# Side-chain swaps in a nanobody against a YHS domain-containing protein

The target was a YHS domain-containing protein from Alphaproteobacteria, or possibly one domain of it.

Target sequence: MRSLFLRLTSLALLAAPLPAAAQAANSPAPEISVEADHLAARGYDVTAYFLQGRPLRGSKAHQTQYKGATWQFASAAALAKFKADPAVYEPQFGGYCAWAVSQGYIAPGDPEQWKIVDGKLYLNFNARAKELWEADQDDAIRRGQANWPKVLTNNQNN

Starting nanobody, numbered sequentially along the chain: QVQLVESGGGLVQAGGSLTLSCVASGRTLRVLNMGWFRQAPGKEREFVAAINLVFGPTNYADSVKGRFTISRDDAKNTVYLQMNSLKPEETAVYYCAAFRRTPRLTSVSQVDYWGQGTQVTVSS

Predicted complex (target, then binder):
């Protein structure tokens, strides 16, 4: 005599996550372009474009959260500079392809496909996108500014 | 100005395969998509497949998905259509198409440049 202990079976009742394509179609894209690793600019140190004039990889040792993304830096000094004024160093258009944004949609930016124009960092998807962007750069910047941040909402671009 | 030249058309038995090629020349920087349309006798020109030349995504008509593959060779400014498991109803003139924008790629009216067409004949 004693006592039924109910076994709590953890039934992992999980609603199956929506397919990635359906989730992208139903919700706004993130303000910062990230991949599955949640890294802005694929973990490149965005201060390096301004301070060293070249792409440079960051590390987990020097990282921070900003606008819902993880940002990595090559040194504590670079991290400190970013934290003091992120707007100086963050890429325009969330680090999405500047040419795609000028055309009214988004694509990832490649940290190796970069340019600074009037003190502002732009990334493009590949060499072809960068060439297209540069061919009409002033107008592409103006169009990109007009489309941003509305371009993050899939329904408004269709 | 952009010129498109198709090749690779011909006669093939049902269930067979054929590869079409389209070479683009001229001012091709702003050609953002290329693709294929076809026109069977007595029918309107219809979309078959397209590829985005900047980002790479492909699009196919439902009737050809899984049998046709569009691809490109950037060095040759050439787009290919691999057609497998061909059906008699796919007998048509196949046209290369180029778009200076990324529009609704199924729309004939949004094509900026056409090739002359290449005949594909699928016999029973």
């Amino acid at each position: 005599m004693r006592s039924l202990f109910l076994r709590l079976t953890s039934l992992a009742l999980l609603a199956a996550p929506l397919p990635a394509a359906a989730q992208a179609a139903n919700s706004p894209a993130p303000e910062i372009s990230v991949e599955a690793d949640h890294l802005a600019a694929r973990g490149y140190d965005v201060t390096a474009y301004f301070l060293q004039g070249r792409p440079l990889r960051g590390s987990k040792a020097h990282q921070t959260q900003y606008k819902g993304a993880t940002w990595q830096f090559a040194s504590a000094a670079a991290l400190a500079k970013f934290k003091a004024d992120p707007a100086v160093y963050e890429p325009q258009f969330g680090g999405y392809c500047a040419w795609a944004v000028s055309q009214g949609y988004i694509a990832p930016g490649d940290p190796e496909q970069w340019k600074i124009v009037d003190g502002k960092l732009y990334l493009n998807f590949n060499a072809r996108a960068k060439e297209l962007w540069e061919a009409d750069q002033d107008d592409a910047i103006r169009r990109g500014q007009a489309n941003w941040p509305k371009v993050l909402t899939n329904n408004q671009n269709n | 100005q952009v010129q498109l030249v198709e090749s690779g058309g011909g006669l093939v038995q049902a269930g067979g395969s054929l590869t079409l090629s389209c070479v683009a020349s001229g001012r091709t920087l702003r050609v953002l998509n290329m693709g294929w349309f076809r026109q069977a006798p007595g029918k309107e020109r219809e979309f078959v497949a397209a590829i985005n030349l900047v980002f790479g995504p492909t699009n196919y008509a439902d009737s050809v998905k899984g049998r046709f593959t569009i691809s490109r060779d950037d060095a040759k400014n050439t787009v290919y259509l691999q057609m497998n498991s061909l059906k008699p109803e796919e007998t048509a003139v196949y046209y290369c198409a180029a778009f200076r924008r990324t529009p609704r790629l199924t729309s004939v009216s949004q094509v900026d440049y056409w090739g002359q067409g290449t005949q594909v004949t699928v016999s029973s």

All structures and outcomes here were computed, and none was confirmed by experiment.

1. The first mutant combined L32N in the binder's CDR1 with V54A in CDR2. Both old residues packed on target W99 and L132, and V54 also met R128 and A129 and made a backbone hydrogen bond to N126. Against the starting design, which served as the reference, the pair likely lost heavily on binding. No reliable pose emerged. A polar amide and a lone methyl group probably covered this hydrophobic patch poorly.

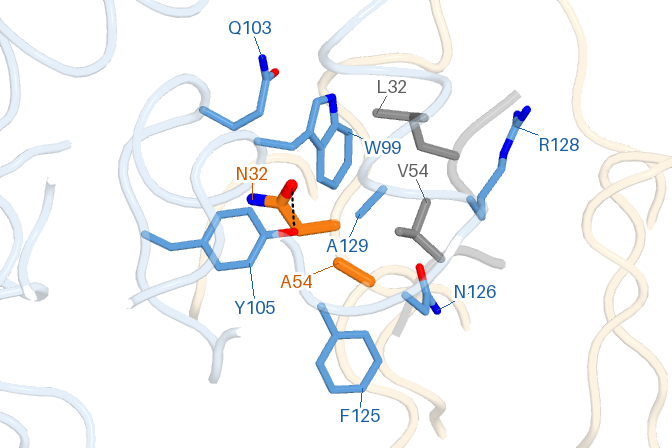
V54A and L32N near target W99, N126 and R128, with old side chains gray, new ones orange and target residues blue. These views use one predicted model apiece and draw its polar contacts as dashes; the text follows the consensus of the predictions, so the two can differ.

2. Next came L29I and F55T. Binder L29 lay against target E131 and L132, with a backbone hydrogen bond to R128, while F55 in CDR2 contacted C97, W99, Y105, A107 and F125. The swaps left the binder much weaker in prediction, with no trustworthy placement. Threonine is too small to stand in for a ring among aromatic neighbours, though the isoleucine may have contributed too.

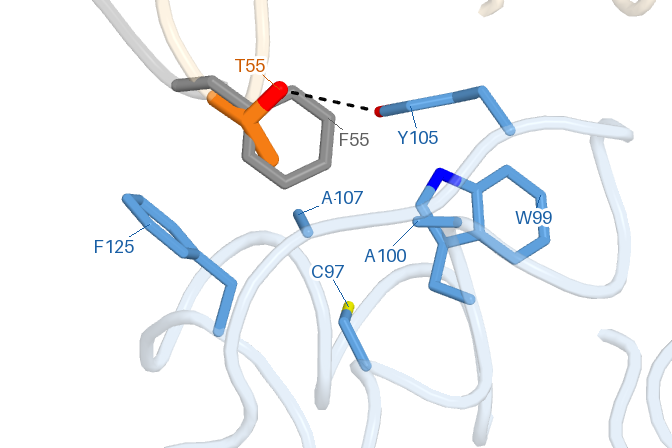
F55T among target W99, Y105, A107 and F125.

3. R30Y and L32F put two rings into CDR1. Binder R30 had only grazed target L132, A135 and D136, whereas L32 rested on W99 and L132. With these swaps, the binder was expected to bind far less avidly, and its position became uncertain. Phenylalanine kept position 32 hydrophobic, so its shape may have been the trouble, or else the change at 30.

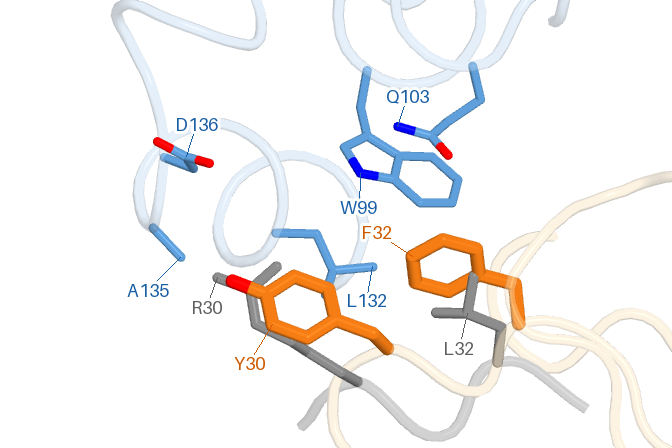
L32F and R30Y beside target W99, L132 and D136.

4. V54Y and F55W enlarged the adjacent CDR2 residues that sat against target W99, one toward L132 and the other toward F125. Against the reference, this mutant likely lost by a wide margin. It had no dependable binding geometry. Extra aromatic surface helps only where there is room, and these two rings may have crowded the site.

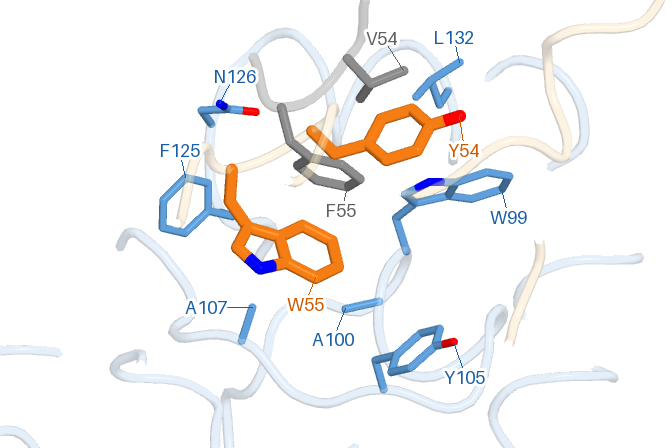
F55W and V54Y near target W99, F125 and L132.

5. V54L and F55P changed the same binder pair, which spanned target W99, F125 and N126. They left a far weaker predicted binder that could not be placed with confidence. Proline removes the aromatic ring and restricts the backbone, so it could have disturbed the neighbouring hydrogen bond to N126. Leucine's own effect could not be separated out.

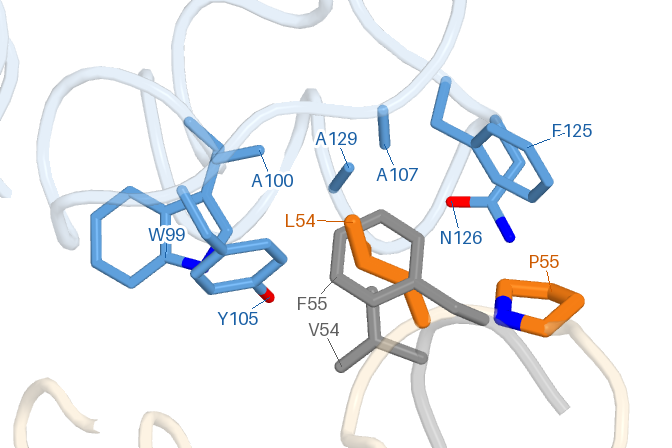
V54L and F55P beside target W99, F125 and N126.

6. L29W and R30S altered the CDR1 stretch facing a target helix, where L29 packed on E131 and L132 and R30 brushed L132, A135 and D136. The modelled binder bound much less avidly, and no clear pose was found. Tryptophan may have been too bulky beside the helix, while serine gave up a positive charge near an acidic surface.

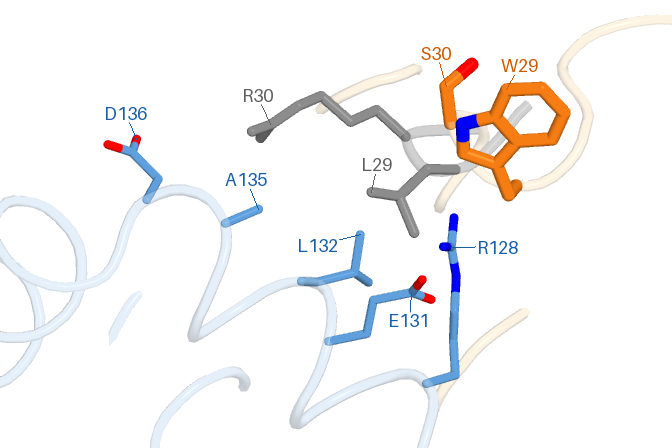
L29W and R30S near target E131, L132 and D136.

7. L29I and L53V each introduced a beta-branched side chain. Binder L29 contacted target R128, E131 and L132, while L53 in CDR2 only skimmed R128. Against the reference, the pair likely lost badly on binding. The complex was again unresolved. Branching next to the backbone can alter a loop's preferred shape, which might explain why such modest swaps cost so much.

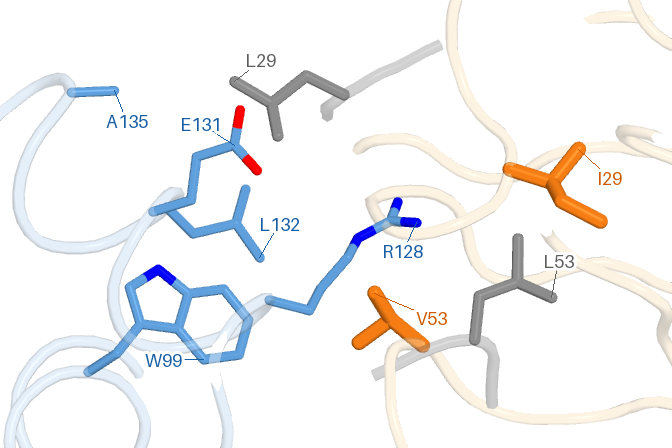
L29I and L53V laid onto the earlier design's pose, near target R128, E131 and L132.

8. V54E was paired with F55W. The binder's valine had nestled among target W99, R128, A129 and L132, and its phenylalanine reached Y105 and F125. The swaps left the binder far weaker by prediction, without a credible pose. Although R128 offered a possible charge partner, burying glutamate among nonpolar groups is costly, and the tryptophan remained a suspect as well.

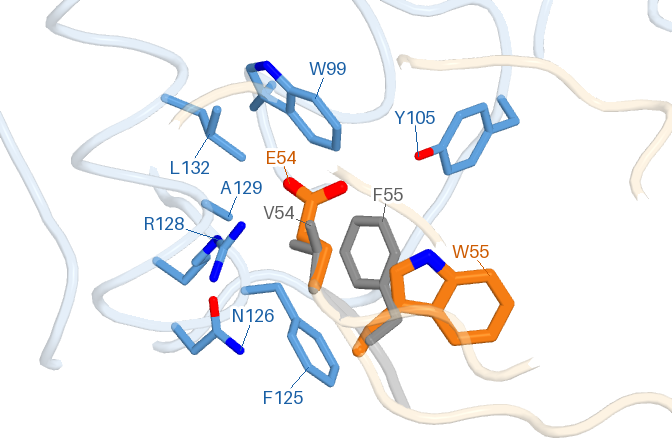
F55W and V54E laid onto the earlier design's pose, near target W99, F125 and R128.

9. T28R and L29F changed two CDR1 residues that each made a backbone hydrogen bond to target R128, with L29 also touching E131 and L132. With them, the binder was predicted to bind less avidly. F29 kept its bond and packed more widely, on R128, E131, L132 and A135, but binder R28 lost its bond and hardly met target R128. Repulsion between the arginines, or a loop shifted by the ring, may have outweighed the added packing.

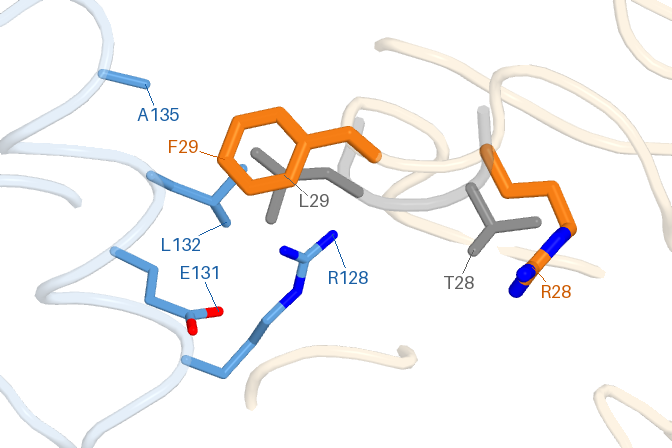
L29F and T28R beside target R128, E131, L132 and A135.

10. T28D accompanied F55W. Binder T28 had its backbone bond to target R128, and F55 sat among W99, Y105 and F125. Against the reference, the mutant likely lost a great deal of binding, and no convincing pose remained. Aspartate might seem a natural partner for R128, but any benefit was hidden. Every F55W mutant had fared this way, suggesting that the larger ring fitted poorly.

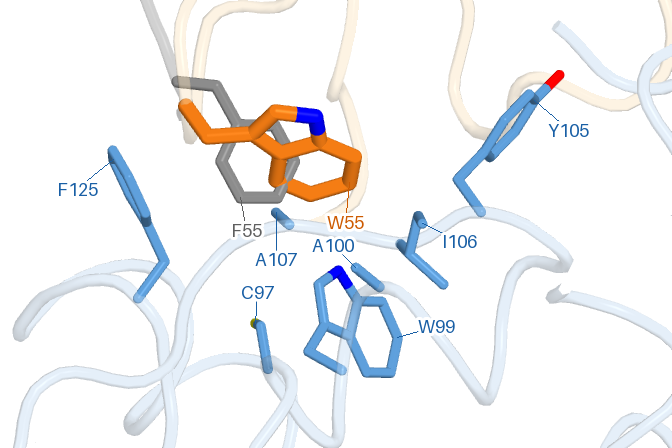
F55W among target W99, Y105, A107 and F125.

11. L32M and V54Y replaced the two binder residues that shared target W99 and L132. The pair left a much weaker binder in the calculation, with no settled orientation. Methionine is a fairly gentle substitute for leucine, so tyrosine in a valine-sized space seemed the likelier cause, though neither was tested alone.

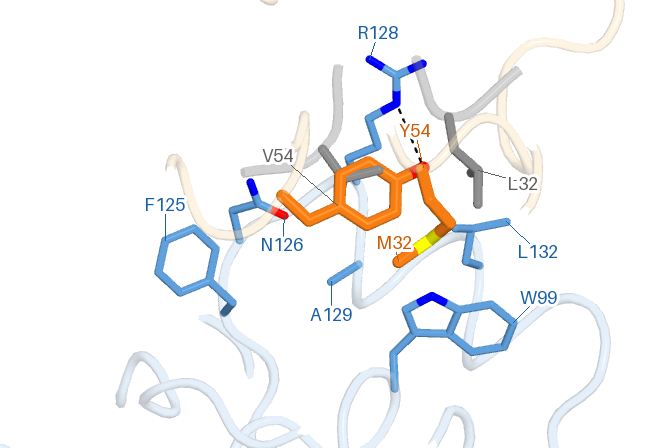
V54Y and L32M near target W99, A129 and L132.

12. V54Q and F55M put flexible chains where the binder had packed on target W99, L132 and F125. With these swaps, it was expected to bind far less avidly, and its docking was indeterminate. Glutamine brought polarity and methionine lacked a flat face. Together with the earlier mutants, this suggested that the site needed particular shapes as well as hydrophobicity.

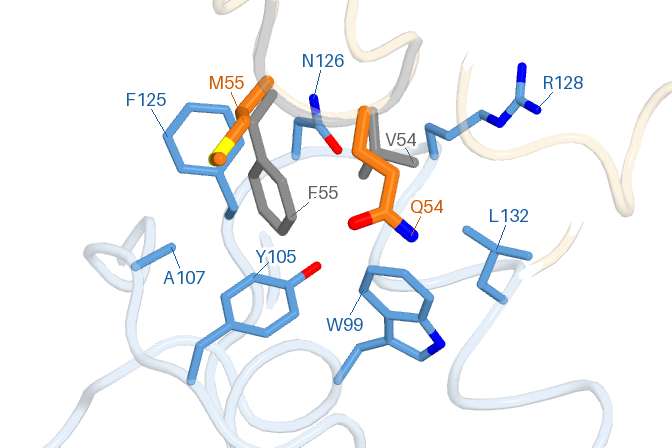
F55M and V54Q laid onto the earlier design's pose, near target W99, F125 and L132.

13. F55L was combined with T102I in CDR3. Binder F55 lay in the target's aromatic cluster, and T102 made only glancing contact with Y105. Against the reference, this mutant likely lost heavily. It yielded no reliable complex to inspect. Leucine may have failed to reproduce the ring's broad packing, although an effect of isoleucine could not be excluded.

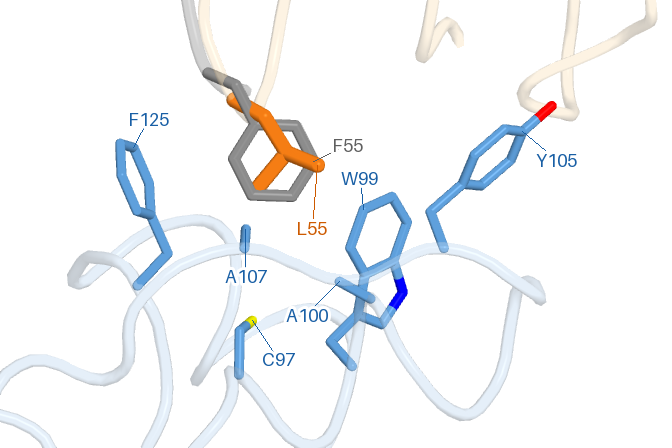
F55L among target W99, Y105, A107 and F125.

14. L29F was paired with R100E in CDR3. Binder L29 engaged target R128, E131 and L132, while binder R100 had no persistent contact. The swaps left a weaker predicted binder. F29 packed on E131, L132 and A135, E100 stayed clear of the target, and binder P103 gained contact with Y105. However, positions 28, 29 and 31 all lost their backbone bonds to R128. The ring may have displaced CDR1, or the charge reversal may have acted indirectly.

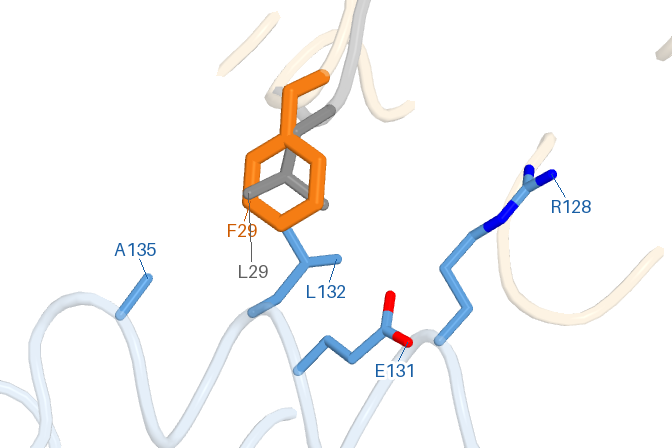
L29F beside target R128, E131, L132 and A135.

15. T102V and P103K changed CDR3, where binder T102 just reached target Y105 and P103 had no lasting contact. With these swaps, the binder was predicted to bind more avidly, and both were carried into the new reference. V102 packed on target W99, Q103 and Y105, K103 made a backbone hydrogen bond to Y105, and binder F55 gained contact with A100. Replacing a hydroxyl with a methyl plausibly suited the aromatic surface, while removing proline freed a backbone NH. Either or both could have supplied the gain.

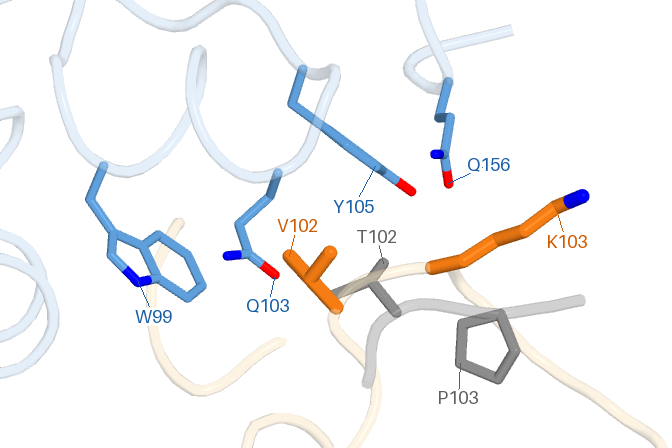
T102V and P103K near target W99, Q103 and Y105.

16. L29F and K103P were then made on this reference. Binder L29 held its place against target R128, E131 and L132, and K103 had the backbone bond to Y105. The pair likely lost by a large margin on binding. F29 kept its own bond and added packing on R128 and A135, but binder T28 and V31 lost their bonds to R128. P103 merely brushed target N158, without the Y105 bond, and F55 left A100. Both loops appeared to suffer, and in all three L29F mutants wider packing had come with lost hydrogen bonds.

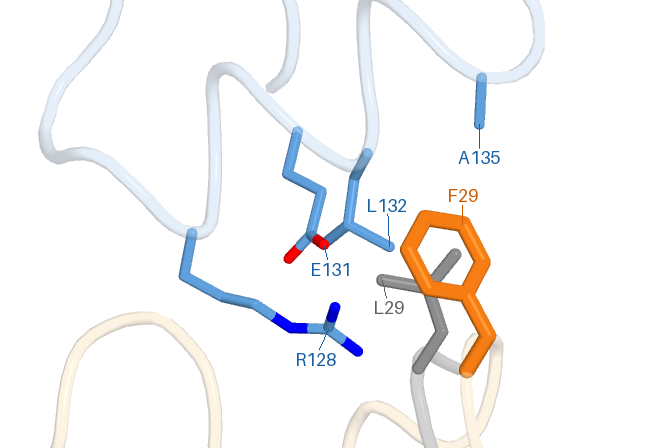
L29F near target R128, E131, L132 and A135.

17. F55Y came with V102M. In the reference, binder F55 packed on target W99, A100, A107 and F125, and V102 on W99, Q103 and Y105. The swaps left the binder far weaker in prediction. Y55 retained only A107 and F125, M102 retained only Y105, and binder V54 lost A129. Both new residues had thus let go of W99, perhaps because the added hydroxyl and the longer chain prevented a close fit.

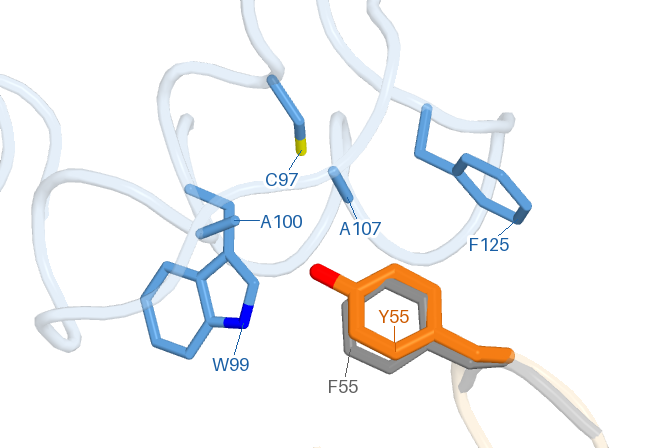
F55Y with the old binder laid onto the new pose, near target W99, A100, A107 and F125.

18. F99D and R101K altered two binder CDR3 residues, neither in sustained contact with the target. With them, the binder was expected to bind more avidly, and the mutant became the reference. Neither D99 nor K101 made a steady contact, so the contacts did not explain the gain. An effect on loop shape or overall charge was possible.

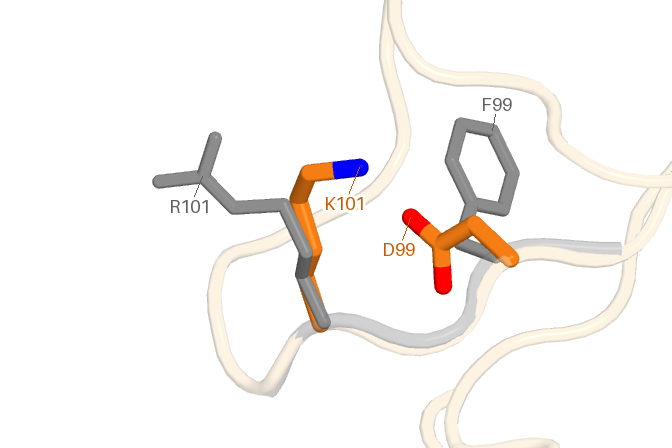
F99D and R101K, with no target residue close enough to be drawn.

The best design carried F99D, R101K, T102V and P103K, all in CDR3. It was predicted to bind far better than the start, with a confidently modelled interface.

Final sequence: QVQLVESGGGLVQAGGSLTLSCVASGRTLRVLNMGWFRQAPGKEREFVAAINLVFGPTNYADSVKGRFTISRDDAKNTVYLQMNSLKPEETAVYYCAADRKVKRLTSVSQVDYWGQGTQVTVSS

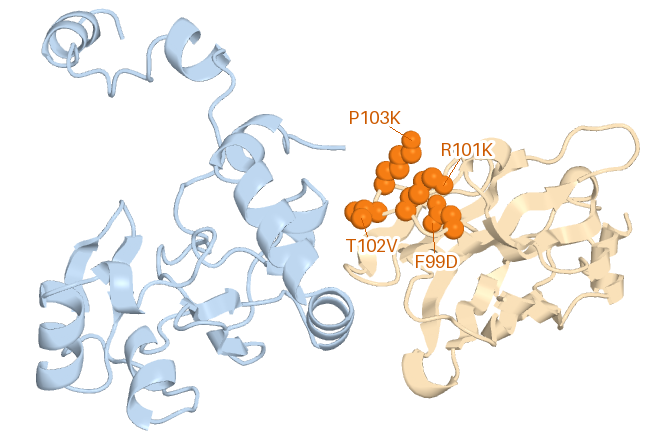
The whole final complex, with the target pale blue, the binder pale orange and side chains that differ from the start as orange spheres.

For this target, the predictions favored close hydrophobic packing around its W99, supplied by binder L32, V54, F55 and V102. That meant leucine at 32, compact valines at 54 and 102, and an unsubstituted phenyl ring at 55 reaching target A100, A107 and F125. They also favored keeping the backbone hydrogen bonds from binder T28, L29 and V31 to target R128, and from V54 to N126, with L29 resting on E131 and L132. Lysine was preferred to proline at binder 103, although its bond to Y105 was not among the final design's main contacts.

The changes to avoid were added bulk at binder 29, charge at 28, and departures from the original size, shape or polarity at 32, 54 and 55. Every mutant touching those positions was predicted to bind less well, while the gains came from CDR3. Because swaps always came in pairs, these preferences remained inferences for any single position.